# Antibody variants against the toxin MazF

The target is the toxin MazF from Lactobacillaceae: MVEKTLIIEQGKIYWIDAEPHAGREEGGHSPRSGNIRRPVLVISNNRYNVGGMALVFPITSIKKMSRYLLPLKLKKPLQIILTQILGYDMVARRAKPSGFSVTSEQLDYLKQIVVHSV

The starting binder is an antibody Fv: VH: EVQLVESGGGLVKPGGSLRLSCAASGFTFSDYAMHWVRQTPEKRLEWVATIGLESSDTYFPDSVKGRFTISRDNAKNSLYLQMNSLRAEDTAVYYCARHYTGAKSGLSWILDVWGQGTTVTVSS VL: DIVMTQTPLSLSVTPGQPASISCKSSQRLIFDDEKNFLNWYLQKPGQSPQLLIYYASERFSGVPDRFSGSGSGTDFTLKISRVEAEDVGVYYCMQGFWVAHTFGGGTKVEIK

Predicted complex (target, then binder):
Amino acid sequence: MVEKTLIIEQGKIYWIDAEPHAGREEGGHSPRSGNIRRPVLVISNNRYNVGGMALVFPITSIKKMSRYLLPLKLKKPLQIILTQILGYDMVARRAKPSGFSVTSEQLDYLKQIVVHSV
Amino acid sequence: EVQLVESGGGLVKPGGSLRLSCAASGFTFSDYAMHWVRQTPEKRLEWVATIGLESSDTYFPDSVKGRFTISRDNAKNSLYLQMNSLRAEDTAVYYCARHYTGAKSGLSWILDVWGQGTTVTVSS
Amino acid sequence: DIVMTQTPLSLSVTPGQPASISCKSSQRLIFDDEKNFLNWYLQKPGQSPQLLIYYASERFSGVPDRFSGSGSGTDFTLKISRVEAEDVGVYYCMQGFWVAHTFGGGTKVEIK
């Protein structure tokens, strides 16, 4: 059976299944923790992403200004967390395209963050 | 006044092609993601295609992927839908729609302006 | 795909009386416990759809205050406090959670 191809593209924002987390939980475990989707920005290039793995920055609704947060060009209050590059299996996390992307300028900036972090 | 006007619908045989156009006015077209949504004879609304701010940023449901393409010409304030290999089930009224950017939340799709629609009939 | 289920399929209302329409989604439409990515549209006879409500409860500009939306997660309701003749048409809910947005099957509202 031909499997549906998930295409993961650099600079695009995807919704993924989130795991429960302990650090900054919203008051611990809740009935709403099942099927929670969280947005991530794909920073890895399209060649890297072909296998379904991607490097991503998480996106947060935190409203604080910080050198570690980059505001999206969308209507606020969403921000990219610059210090938390994560590697995810996008197929296993049932990634769905949000239909939104960062600008080319923001993508170039994020790539520089990655380069200077390694 | 913000307006979207579709054109290019008509009667076509199965396997045929049509190109739909959507003329935009009253807003800065290049700042908006755009959609095509169709309404079947049974009155169901179905998403057909989305294009982001850049022409390469396109999305389709499996039902039309590979047969339909979406494009934009920002200099002409125009959105297009190229429909190939048309099937009877593609018979519908085709609307273009604009993504609302006045909301402050950022990631929800909200279709605030719709055109009047153009009718596509695929029949022998 | 997120399946959107509307009830009832049709509704006959005496003018001036309230109407209520239900929409259920096959998965949660909320992000960060703040916003539900659920819209309501009205298609009047012979017209294209028009936006009524976004984020489940926010009225779009120019929409009369007799329209109100509520609900969270997977269960949503549109209420019309006093139905007027101009409110006839087909009401659709829509999830805007990701680019593959989907609509409910519609609820036809008529005046008796």

Binder residues carry the prefix H: for the heavy chain or L: for the light chain, and target residues have no prefix. Numbering runs sequentially along each chain. All structures and binding outcomes here are computed predictions, with no affinity measurements behind them.

The site combines strands and loops. W15, P39, L78 and F100 offer nonpolar surface, and the stretch from P97 to G99 exposes backbone. Around them lie basic residues, including K12, R37, R38, K75, K76 and K96. Each trial is compared with the reference, the best design so far, which at first is the starting Fv.

## The aromatic residues F100 and W15

Trial 1 changes H to L at position H:99, in CDR-H3, and predicted binding stays about level. Leucine rests against F100 just as histidine does, and L:F31 picks up a contact with S61. Either side chain seems adequate in this setting, so the reference keeps histidine.

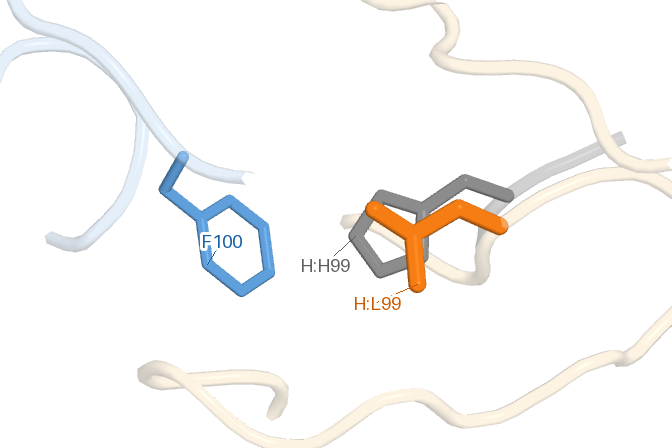
H to L at position H:99 beside F100, with the old side chain gray, the new one orange and the target blue. The close-ups each come from a single predicted structure, whose polar contacts are dashed; some don't hold up in repeat predictions, and the text doesn't count them.

Trial 2, F to E at position L:97 in CDR-L3, brings a predicted loss. The phenylalanine lies against W15 and R37, while its backbone hydrogen-bonds to W15. The variant cannot be placed reliably on the target, so its contacts are unknown. Glutamate could in principle pair with arginine, but it is probably a poor substitute for a ring against tryptophan.

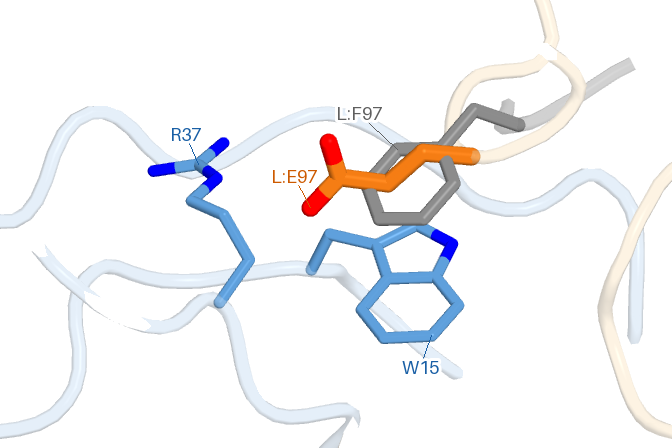
F to E at position L:97, with W15 and R37.

Trial 3 combines S to Q at position H:56 with F to L at position L:37, and is predicted to diminish binding. In the reference, H:S56 of CDR-H2 only grazes K12, whereas L:F37 of CDR-L1 leans on W15. Reduced aromatic packing is a plausible cause, but with paired mutations and an uncertain complex, neither can be blamed alone.

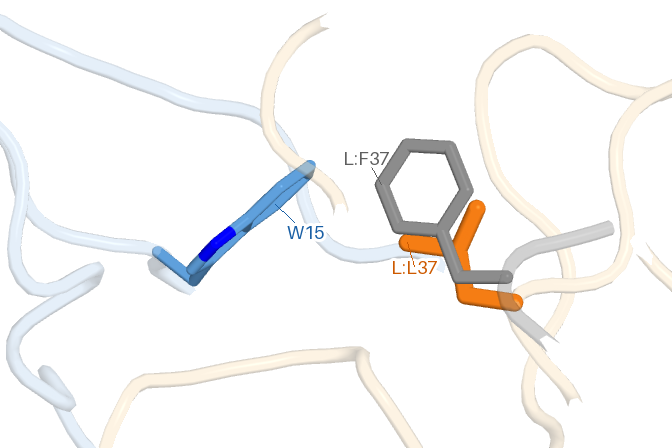
F to L at position L:37, with W15.

## CDR-H2 against K12, P97 and G99

Trial 4 makes Y to F at position H:59 and F to S at position L:97, for a predicted loss. H:Y59 normally sits against K12, P97 and G99. The variant lacks both the tyrosine's hydroxyl and the L:97 ring that covers W15 and R37. No dependable structure emerges, and the two effects cannot be separated.

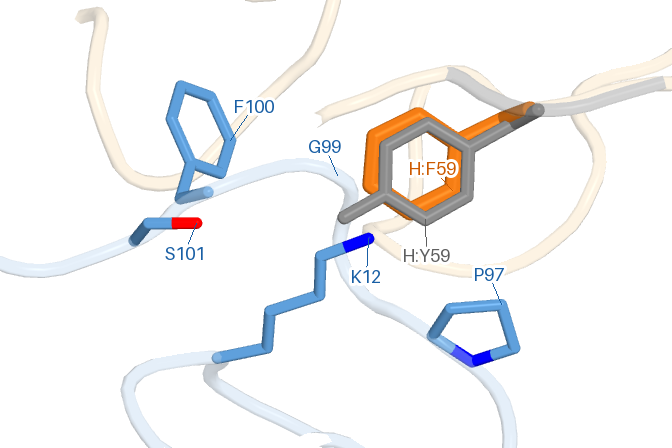
Y to F at position H:59, overlaid on the reference pose near K12, P97 and G99.

In trial 5, Y to R at position H:59 is predicted to diminish binding. Where the arginine settles is unclear. It replaces a flat packing surface with a flexible, positive side chain, which the neighbouring K12 may repel.

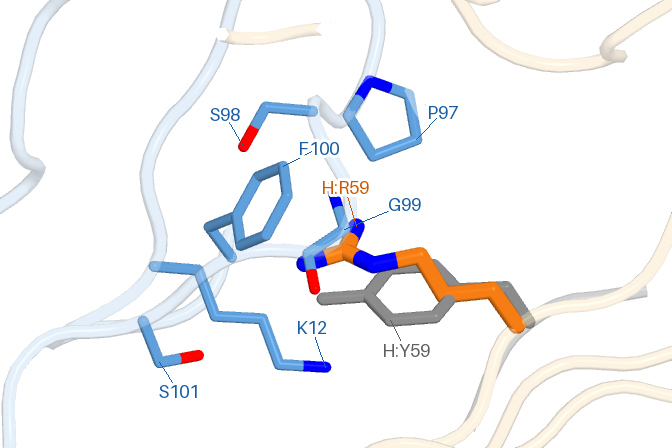
Y to R at position H:59, overlaid on the reference pose near K12, P97 and G99.

## CDR-H3 and CDR-L1 around the nonpolar patch

Trial 6 changes S to K at position H:105, and the result is a predicted loss. This CDR-H3 serine just brushes K75 and K76. The variant's placement is uncertain, but another positive charge beside these lysines would probably be unfavorable.

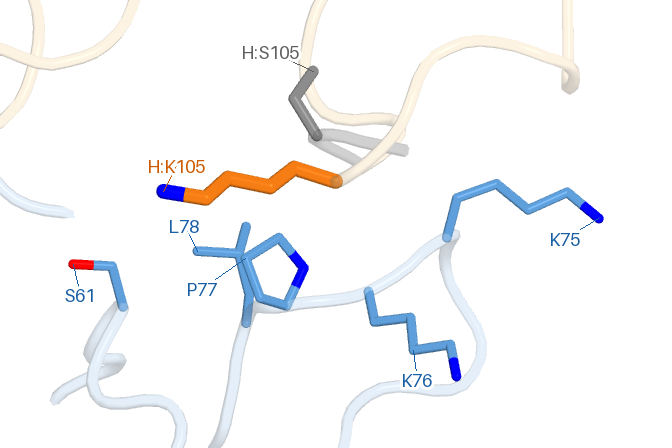
S to K at position H:105, superimposed on the reference pose near K75 and K76.

Trial 7, F to Q at position L:31, leaves predicted binding essentially unchanged. The CDR-L1 phenylalanine touches W15, P39 and L78, while glutamine keeps only W15. The contacts do not explain why this costs so little. The reference retains phenylalanine.

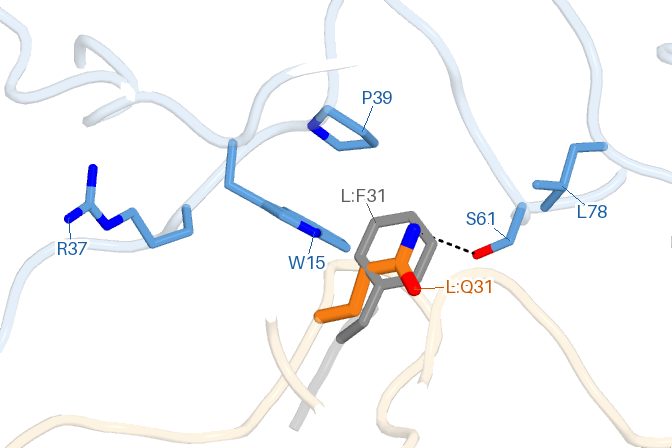
F to Q at position L:31, with W15, P39 and L78.

With L to Y at position H:107, trial 8 gives a predicted loss. Leucine nestles among W15, P39, L78 and F100. Tyrosine is longer, more rigid and polar at its tip, so it may not fit that space, although there is no trustworthy model of the variant to confirm this.

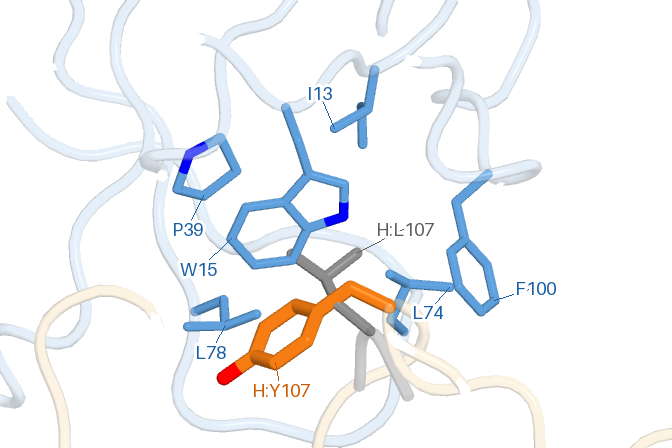
L to Y at position H:107, superimposed on the reference pose among W15, P39, L78 and F100.

Trial 9 changes W to V at position H:109 and is predicted to boost binding. Tryptophan spans S98, G99 and F100 and hydrogen-bonds to the S98 backbone, whereas valine touches only F100. Elsewhere, H:Y59 gains packing against F100, and H:S105 gains a hydrogen bond to the L74 backbone. The smaller residue may let the surrounding loops settle more comfortably. This variant becomes the reference.

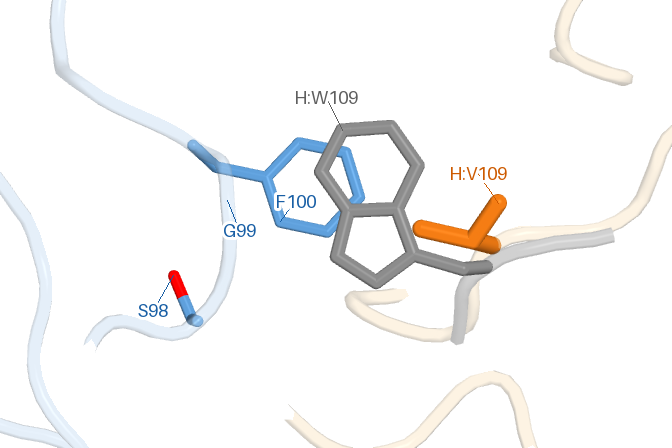
W to V at position H:109, with S98, G99 and F100.

## Positions facing K12, R37 and K76

Trial 10 pairs Y to H at position H:59 with F to M at position L:97, and the predicted loss is large. In the current reference, H:Y59 contacts K12, P97, G99 and F100 and hydrogen-bonds to the F100 backbone, while L:F97 still covers W15 and R37. The variant has no reliable binding geometry. Histidine and methionine may reproduce this packing poorly, but their shares of the loss are unknown.

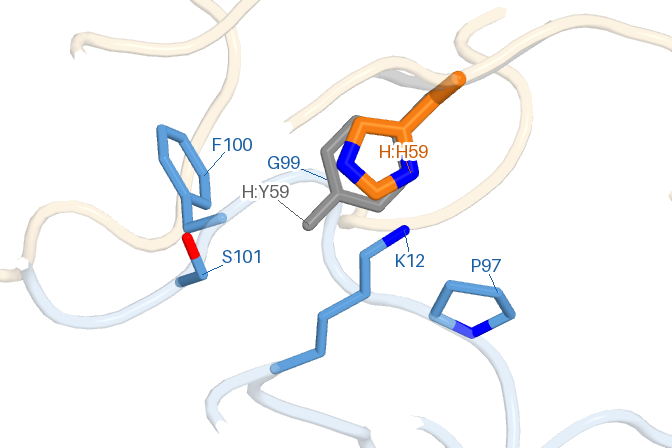
Y to H at position H:59, overlaid on the reference pose near K12, P97, G99 and F100.

Trial 11 makes K to D at position L:35 and W to E at position L:98, for a large predicted gain. In CDR-L1, the lysine has no stable target partner, but aspartate forms a salt bridge with K76. In CDR-L3, tryptophan lies against W15, R37 and K96. Glutamate gives up W15, keeps K96 and forms a salt bridge with R37.

CDR-H3 also adjusts: H:S105 trades its bond to L74 for a backbone hydrogen bond with K76, and H:L107 exchanges I13 for L74. Better charge complementarity with the basic rim is the likely explanation, though neither mutation is tested alone. Both enter the reference.

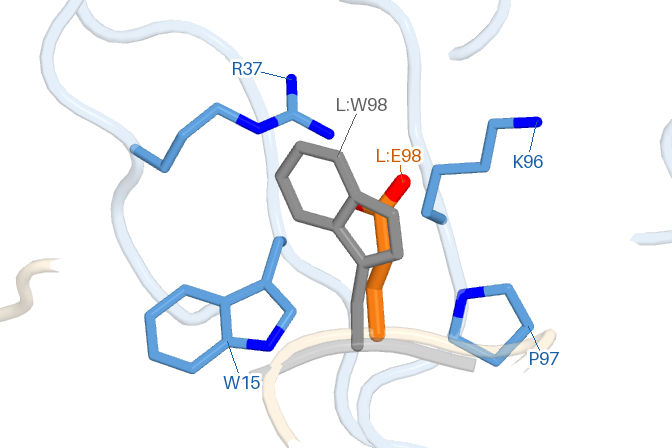
W to E at position L:98, with W15, R37 and K96.

## CDR-H3 between F100 and the K76 loop

Trial 12 repeats H to L at position H:99, now with a predicted gain. Both residues again contact F100. H:S105 adds a backbone hydrogen bond with K75, while packing is lost between H:E54 and T103 and between H:Y59 and F100. Because the same mutation is neutral in trial 1, its value appears to depend on the intervening changes, perhaps the smaller H:V109 that shares F100. The local contacts alone do not settle this. Leucine is carried forward.

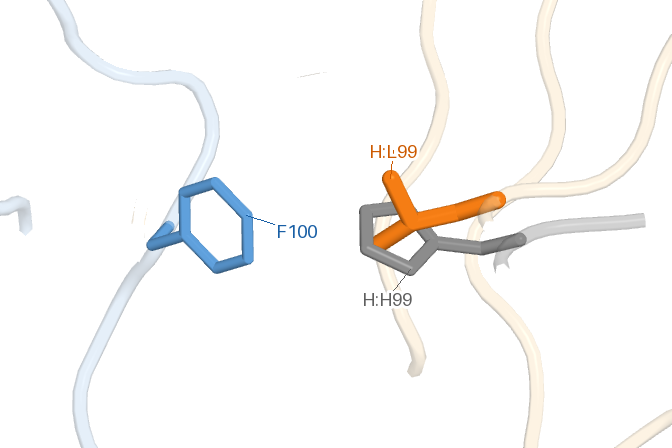
H to L at position H:99, with F100.

In trial 13, G to K at position H:106 is predicted to diminish binding. Glycine makes only glancing contact with L74, K76 and F100. Lysine presses against K76, bringing like charges together, and both the L:D35 salt bridge to K76 and the H:S105 bond to K75 disappear. Repulsion is a reasonable inference, as in trial 6.

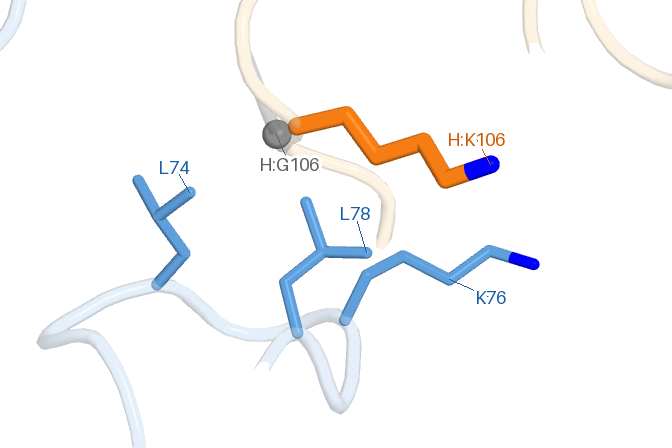
G to K at position H:106, with L74, K76 and L78.

## CDR-L3 at W15 and R37

Trial 14, F to L at position L:97, yields a predicted loss. Leucine preserves the backbone hydrogen bond and packing with W15 but no longer reaches R37, and H:S105 loses its bond to K75. An aromatic face can lie against both tryptophan and arginine, which may explain why every variant replacing this phenylalanine fares worse.

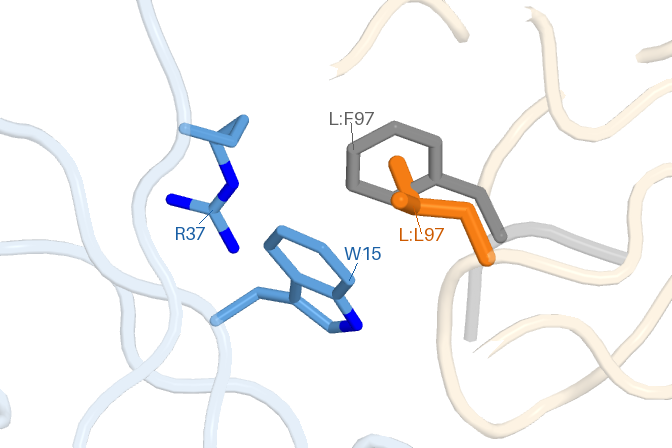
F to L at position L:97, with W15 and R37.

## The whole interface

The best design is the trial 12 variant, with a large predicted gain over the start. It carries H to L at position H:99, W to V at position H:109, K to D at position L:35 and W to E at position L:98.

Its sequence is: VH: EVQLVESGGGLVKPGGSLRLSCAASGFTFSDYAMHWVRQTPEKRLEWVATIGLESSDTYFPDSVKGRFTISRDNAKNSLYLQMNSLRAEDTAVYYCARLYTGAKSGLSVILDVWGQGTTVTVSS VL: DIVMTQTPLSLSVTPGQPASISCKSSQRLIFDDEDNFLNWYLQKPGQSPQLLIYYASERFSGVPDRFSGSGSGTDFTLKISRVEAEDVGVYYCMQGFEVAHTFGGGTKVEIK

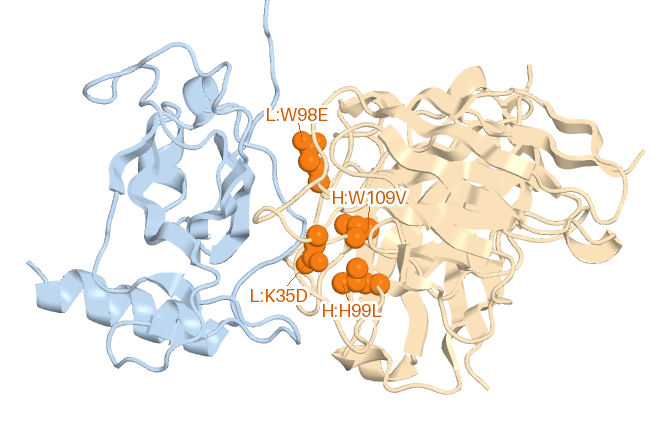
The final complex, with the target pale blue, the binder pale orange and side chains that differ from the start as orange spheres.

The predictions favor a nonpolar centre with carefully sized side chains: leucine at H:107 between W15 and F100, phenylalanine at L:97 against W15 and R37, and tyrosine at H:59 beside P97 and G99. Near F100, they prefer valine at H:109 and, in the final background, leucine at H:99. L:F37 and L:F31 also cover W15, although L:31 tolerates glutamine.

Around that centre, they favor acidic and small residues. In the final model, L:D32 pairs with R38, and L:E34 and L:D35 pair with K76. L:E98 rests against K96, without the R37 salt bridge seen in trial 11. Backbone hydrogen bonds join H:S105 to K75 and K76, and L:V99 to P97 and S98.

The predictions disfavor positive charge at H:59, H:105 and H:106, a bulky tyrosine at H:107, and removal of the aromatic ring at L:97.